# Designing a minibinder against a PIN domain-containing protein

The target was a PIN domain-containing protein from Candidatus Gottesmanbacteria.

Target sequence: MSAPKRAAYVLVDANVFLRIFVRENETMFADCHSFFQAIKSGSIDAYIPTVIAAEVSFVLSSHYKLSKPAILQALESMGASSGLKILDDLQMSLGIALYKSHTVKLIDCLLASSKRIQEGNAVILSYDRDFDKLGIRRLEPRDILKRSPFH

Starting binder: NREEAILEFLEEMLDSFQEALEEFREEGGDSEEAIEAFEESYMRVFEGRFFELMDELEAEEEQ

The predicted pose of the binder on its target:
Amino acid sequence: MSAPKRAAYVLVDANVFLRIFVRENETMFADCHSFFQAIKSGSIDAYIPTVIAAEVSFVLSSHYKLSKPAILQALESMGASSGLKILDDLQMSLGIALYKSHTVKLIDCLLASSKRIQEGNAVILSYDRDFDKLGIRRLEPRDILKRSPFH
Amino acid sequence: NREEAILEFLEEMLDSFQEALEEFREEGGDSEEAIEAFEESYMRVFEGRFFELMDELEAEEEQ
């Protein structure tokens, strides 16, 4: 079996951010914190679609009852100061087609539809194993930290 | 510009989300399961509005 292709980018799912902002699991917090330090140092090129920023914001509001200013501050810390980019490359038609043919949430199907993901140029970073059902490559923060970064 | 439009949209949708959530809670929607269902429904609304916004911005950039 040939060596797997190395993706240039990492698409970060909402559950990774929530482990930082909420800190309910110390091991996951530490892994996610180290991942974000790698973004900040330039070792990893990472991005999120706008729908993920929204999902994080809504969960922080409804489950964790953060105020709007606190949520906006969290989003700003995710943005340019951390080196994380907001890039919107989701393909709605493909996302809906995936949703029709799999038993996976619509948002996960939309993320899988990312052009960079579909072209093999990105992997998804997520604790959600449902992405494995969609035929895309998924890593967890601990796994990605064990790899040599691409330049 | 594009980034400003997206940020403004996010802020407006967060305001709208919080107002809708407050109304939902006042009507008795306060269990964890009810809040999760509310979030999922609102995310579907957000997704639809966001793709419409992206189409509009794309059309304006072609003028």

Every structure and every change in binding here was computed rather than measured.

## The two binder helices

We began with I35L+F46Q, both in the binder's second helix, and the predicted effect was to weaken binding greatly. I35 had only grazed target S62 and H63, whereas F46 had rested against target V51, A54 and F58. The variant had no reliable pose. Putting a polar amide on that nonpolar patch was the likelier cause, though the substitutions were not separated.

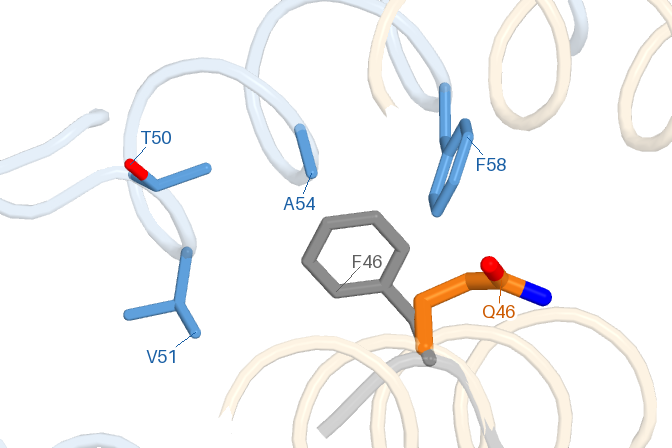
F46Q, overlaid on the earlier pose near target V51, A54 and F58, with the old side chain gray, the new one orange and target residues blue. Throughout, dashed lines are the polar contacts of just the one model drawn; the text follows the consensus of the predictions, so the two can differ.

The E11D substitution, in the first helix, was neutral for predicted affinity. The shorter acid gave up packing on target L72 and formed a salt bridge with target K68, perhaps an even trade. We kept E11.

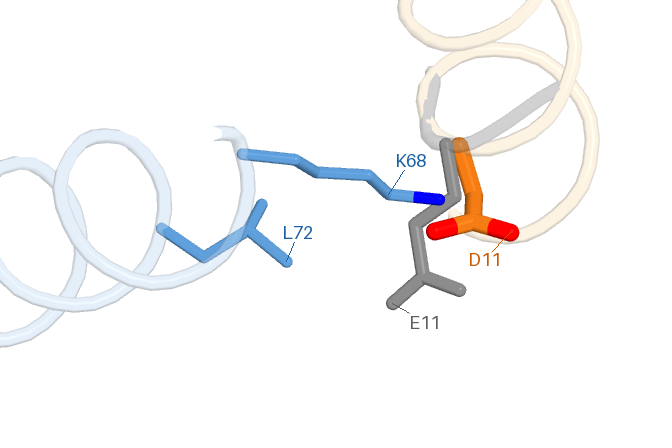
E11D with target K68 and L72.

With L14M+E47Q, predicted binding came out far weaker than for the starting design, still the best so far. Binder L14 had nestled among target S57, F58, K68 and I71, and E47 had leaned on target L110. No dependable pose emerged to show which substitution mattered.

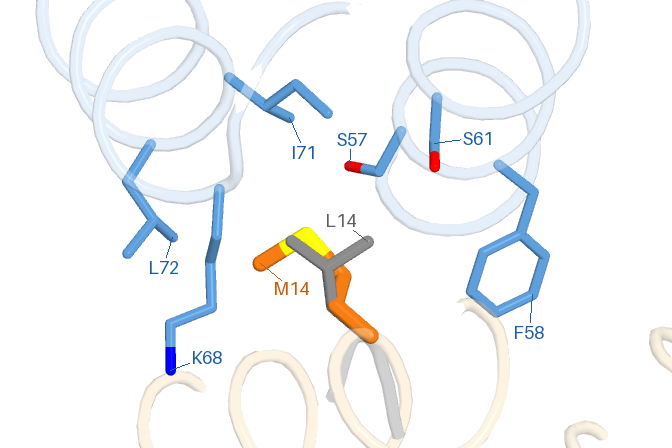
L14M among target S57, F58, K68 and I71.

## The patch around target L110

Introduced alone, E47M was a predicted improvement for binding. Where glutamate had touched only target L110, methionine reached L106 and I107 too. A flexible, uncharged chain plausibly suited these hydrophobic residues better than a carboxylate, which prefers water. This became the best design so far.

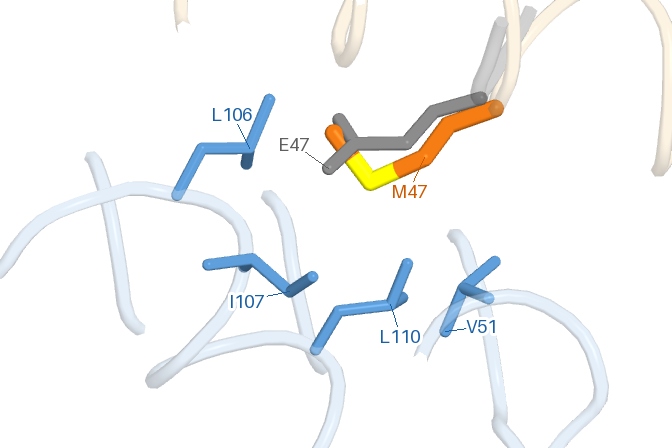
E47M with target L106, I107 and L110.

With M47H in the next round, affinity was expected to fall sharply. Histidine kept target L110 and touched V51 but lost L106 and I107, while binder L14 slipped off target F58. A rigid, polar ring seemed a poor match for the patch, so M47 stayed.

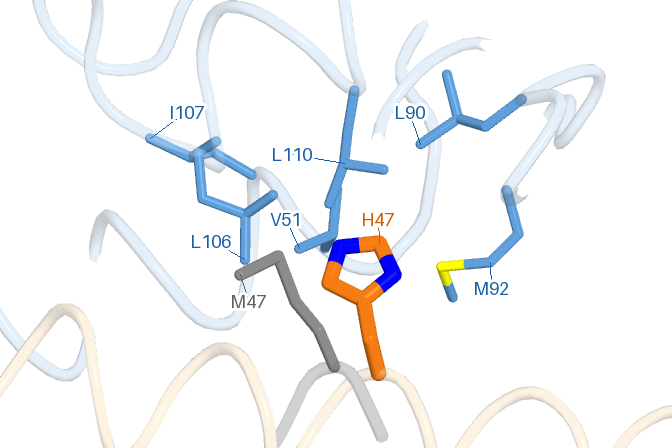
M47H with target V51, L106, I107 and L110.

## Along the target helix bearing F58

For the L10I+D15T variant, we expected much weaker binding than for the best design so far. Binder L10 had covered target T50 and A54, but isoleucine reached only T50. Threonine replaced D15's salt bridge to target K68 with a hydrogen bond. Either loss could have mattered, and both new residues branch near the backbone, which helices tend to disfavor.

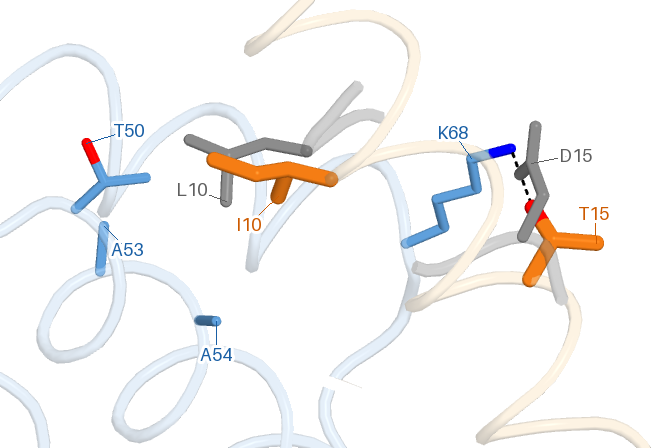
L10I+D15T with target T50, A54 and K68.

What E39R did to predicted binding was strengthen it. On the second helix, glutamate had hydrogen-bonded to target S62 and H63. Arginine kept the bond to S62, let go of H63 and lay against F58 and V59, suggesting that its long stem supplied packing while its tip stayed polar. Binder E11 also gained contact with target L72, and binder M43 with target A54. We carried R39 forward alongside M47.

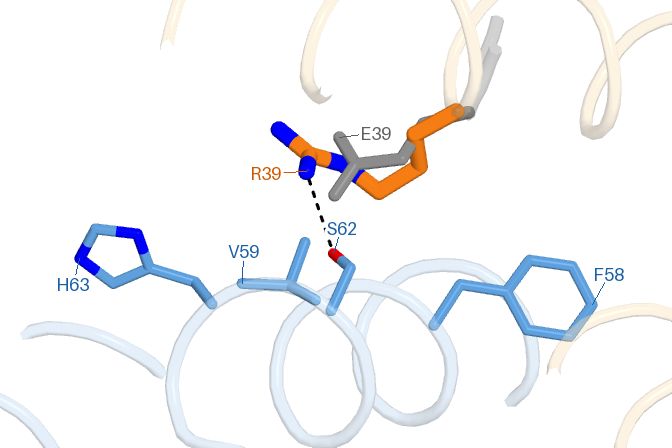
E39R with target F58, V59, S62 and H63.

The F17N+R25E pair greatly reduced predicted affinity. Binder F17 had spanned target F58, S61 and S62, whereas asparagine touched only F58. Binder R25 had hydrogen-bonded to the backbone of target S62, despite the like charge of target K65 nearby. Glutamate exchanged that bond for a salt bridge to K65, but the pair still fared badly, and packing thinned at binder E11, L14 and M43.

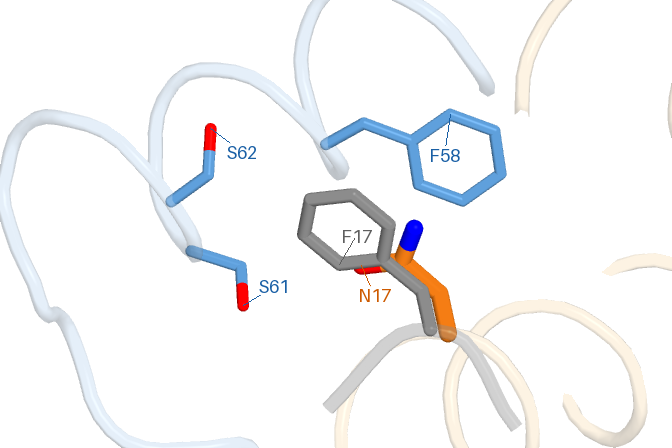
F17N with target F58, S61 and S62.

With L10V+L14A, modelled binding came out far weaker than for the best design so far. Valine left target T50 for S57 and F58 while retaining A54, and alanine kept target F58 but lost I71. Shrinking two leucines on one helical face apparently let the binder settle differently.

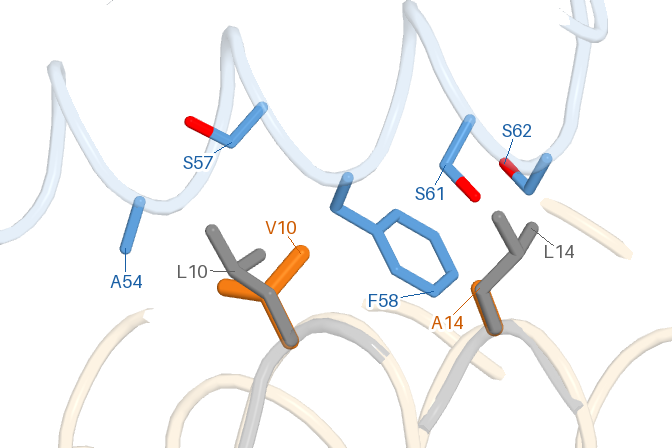
L10V+L14A, with the old binder overlaid on the new pose near target A54, S57 and F58.

## Aromatic and charged contacts

Introduced into the second helix, F50K was a major predicted setback. The binder's ring had packed against target T50 and D88. Lysine might seem a natural partner for that aspartate, yet no credible pose was found. The broad ring surface probably mattered more than a possible charge pair.

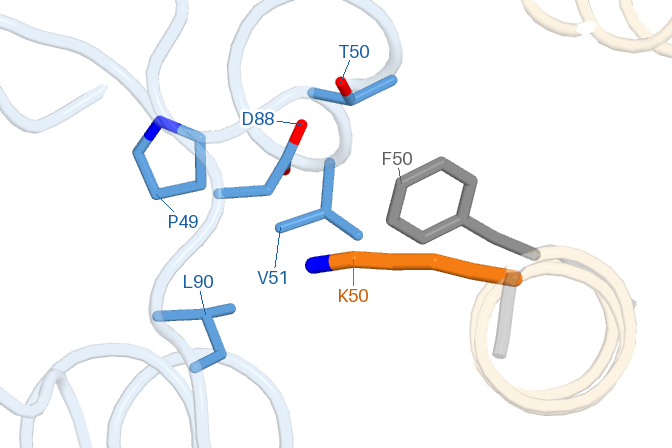
F50K, overlaid on the earlier pose near target T50 and D88.

With F17V, affinity was expected to decrease. Valine held target F58 but could not reach S61 or S62, and binder R39 lost its hold on target V59 and S62. New contacts elsewhere, including a salt bridge from binder E11 to target K68, did not compensate. Position 17 seemed to need reach as well as hydrophobicity, so F17 stayed.

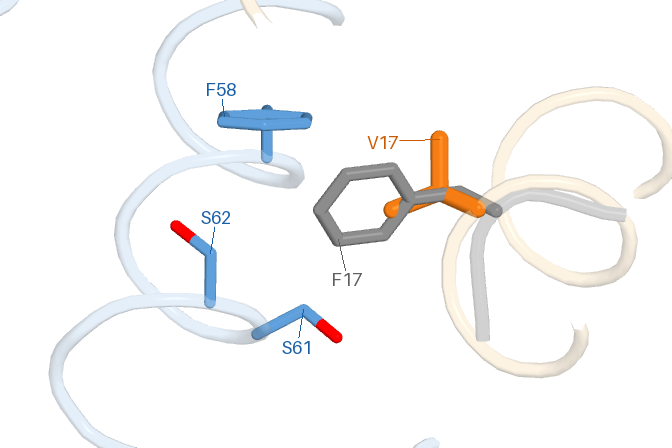
F17V with target F58, S61 and S62.

For the D15R variant, predicted binding was far weaker than for the best design so far. A salt bridge to target K68 gave way to two positive charges side by side, and binder M47 lost target I107. Repulsion replacing attraction was the simplest reading, consistent with the earlier variant carrying D15T, which also lacked the bridge.

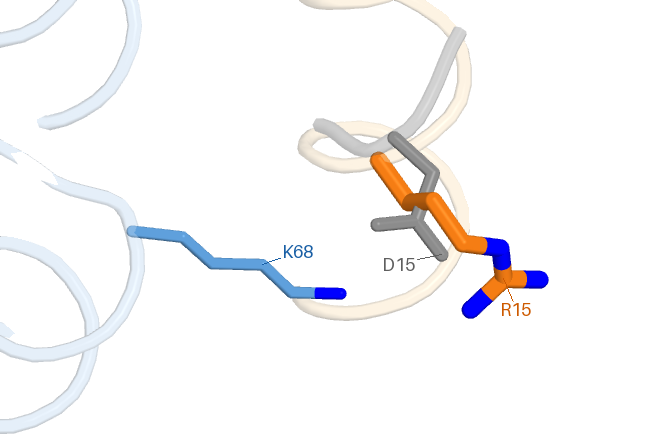
D15R with target K68.

What E11D did to predicted binding, now with M47 and R39 present, was leave it about as it was. Again the binder traded packing on target L72 for a salt bridge to target K68, and again we kept glutamate.

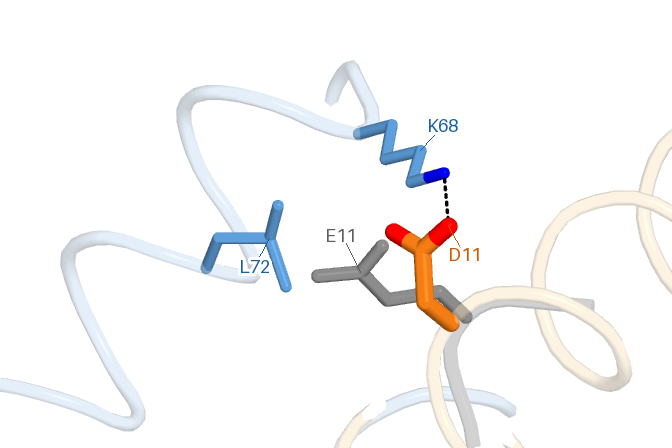
E11D beside target K68 and L72.

## The surface around target A54 and F58

The F17L+F46Y pair sharply reduced predicted affinity. Leucine touched target S57 and F58 but lost S61 and S62. Tyrosine hydrogen-bonded to target T50 and still packed on V51 and A54, but left F58. Binder L10 also lost target T50 and A54, and binder L14 lost target F58. The new hydrogen bonds seemingly could not repay the disturbed packing, though neither substitution could be blamed alone.

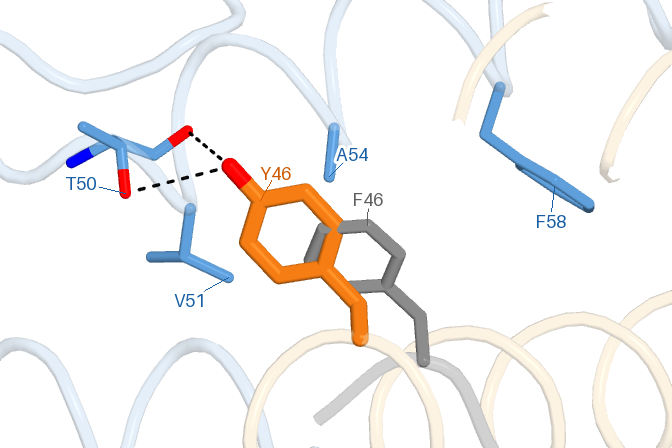
F46Y with target T50, V51, A54 and F58.

With L14R, modelled binding came out far weaker than for the best design so far. Leucine had sat against target F58 and I71, and arginine yielded no trustworthy pose. A long, charged side chain probably fitted badly in this nonpolar spot, particularly near target K68.

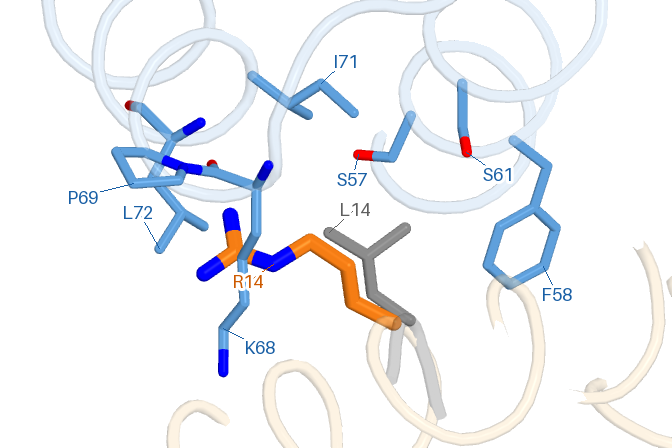
L14R, overlaid on the earlier pose near target F58, K68 and I71.

## The edges of the interface

Introduced together, L7F+F51L improved predicted binding. Binder L7 had made no lasting contact, whereas phenylalanine reached target L75. Binder F51 had packed on target L90 and M92, whereas leucine merely brushed M92. Elsewhere, binder L10, E11 and L14 gained contacts with target A53, K68 and S57, respectively, while binder L14, M43 and M47 each lost some packing. The new contact with L75 was a plausible benefit, but neither substitution was tested alone. We carried both forward.

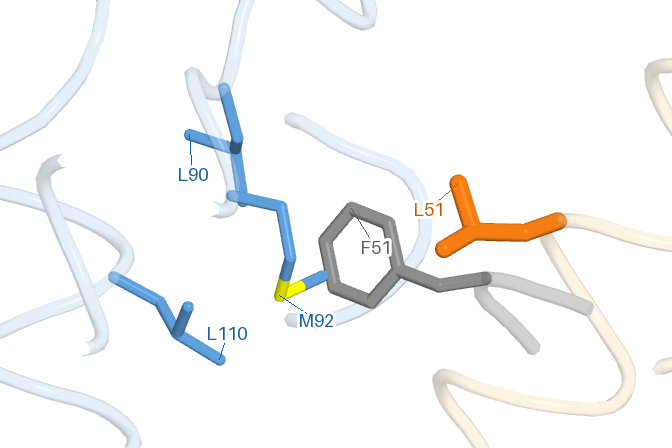
F51L with target L90, M92 and L110.

With I35V, affinity was expected to stay put. Both binder side chains only skimmed target S62, so removing a carbon presumably changed little. We kept I35.

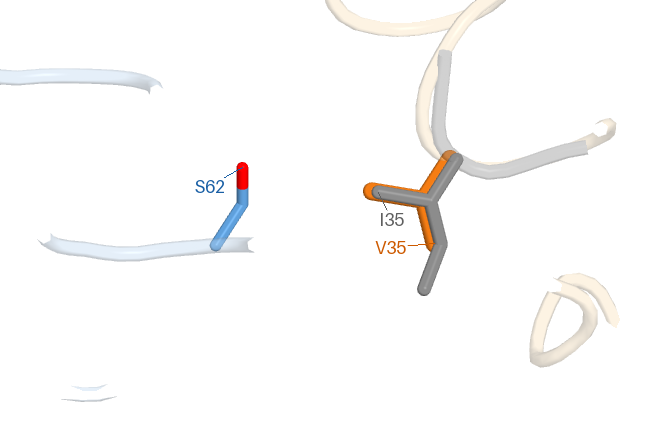
I35V with target S62.

## What this target wants

The best design overall carried L7F+E39R+E47M+F51L. It had a confidently modelled interface and was predicted to bind far better than the starting binder.

Final binder: NREEAIFEFLEEMLDSFQEALEEFREEGGDSEEAIEAFRESYMRVFMGRFLELMDELEAEEEQ

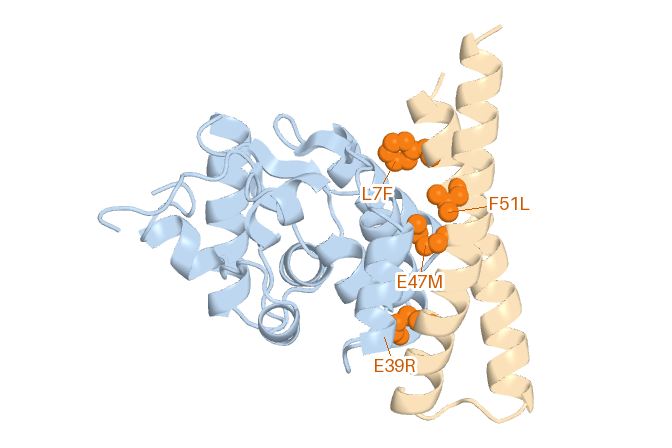
The final complex, with the target pale blue, the binder pale orange and side chains that differ from the start shown as orange spheres.

The predictions favored a hydrophobic core along the target surface from T50 to S62. On the binder's first helix, that meant leucine at 10 against target T50, A53 and A54, leucine at 14 against target S57 and I71, and phenylalanine at 17 across target F58, S61 and S62. On the second, it meant phenylalanine at 46 over target V51, A54 and F58, and at 50 against target T50 and D88. Support for positions 10 and 46 came only from paired substitutions. Binder Y42 and M43 also packed on target F58 but were never varied.

Around that core, the predictions favored methionine at binder position 47, which ended up against target V51, M92 and L110, arginine at 39 along target F58, V59 and S62, and an acid at 15 facing target K68. Phenylalanine at 7, reaching target L75, was favored together with leucine at 51. Position 11 accepted either acid, and 35 either isoleucine or valine.

The predictions disfavored shrinking the core side chains, placing a charge at binder position 14 or 50, putting histidine at 47, and facing target K68 with a positive charge at 15. Variants that gained a salt bridge or hydrogen bond while losing core packing still fared poorly, so the predictions favored preserving that packing first.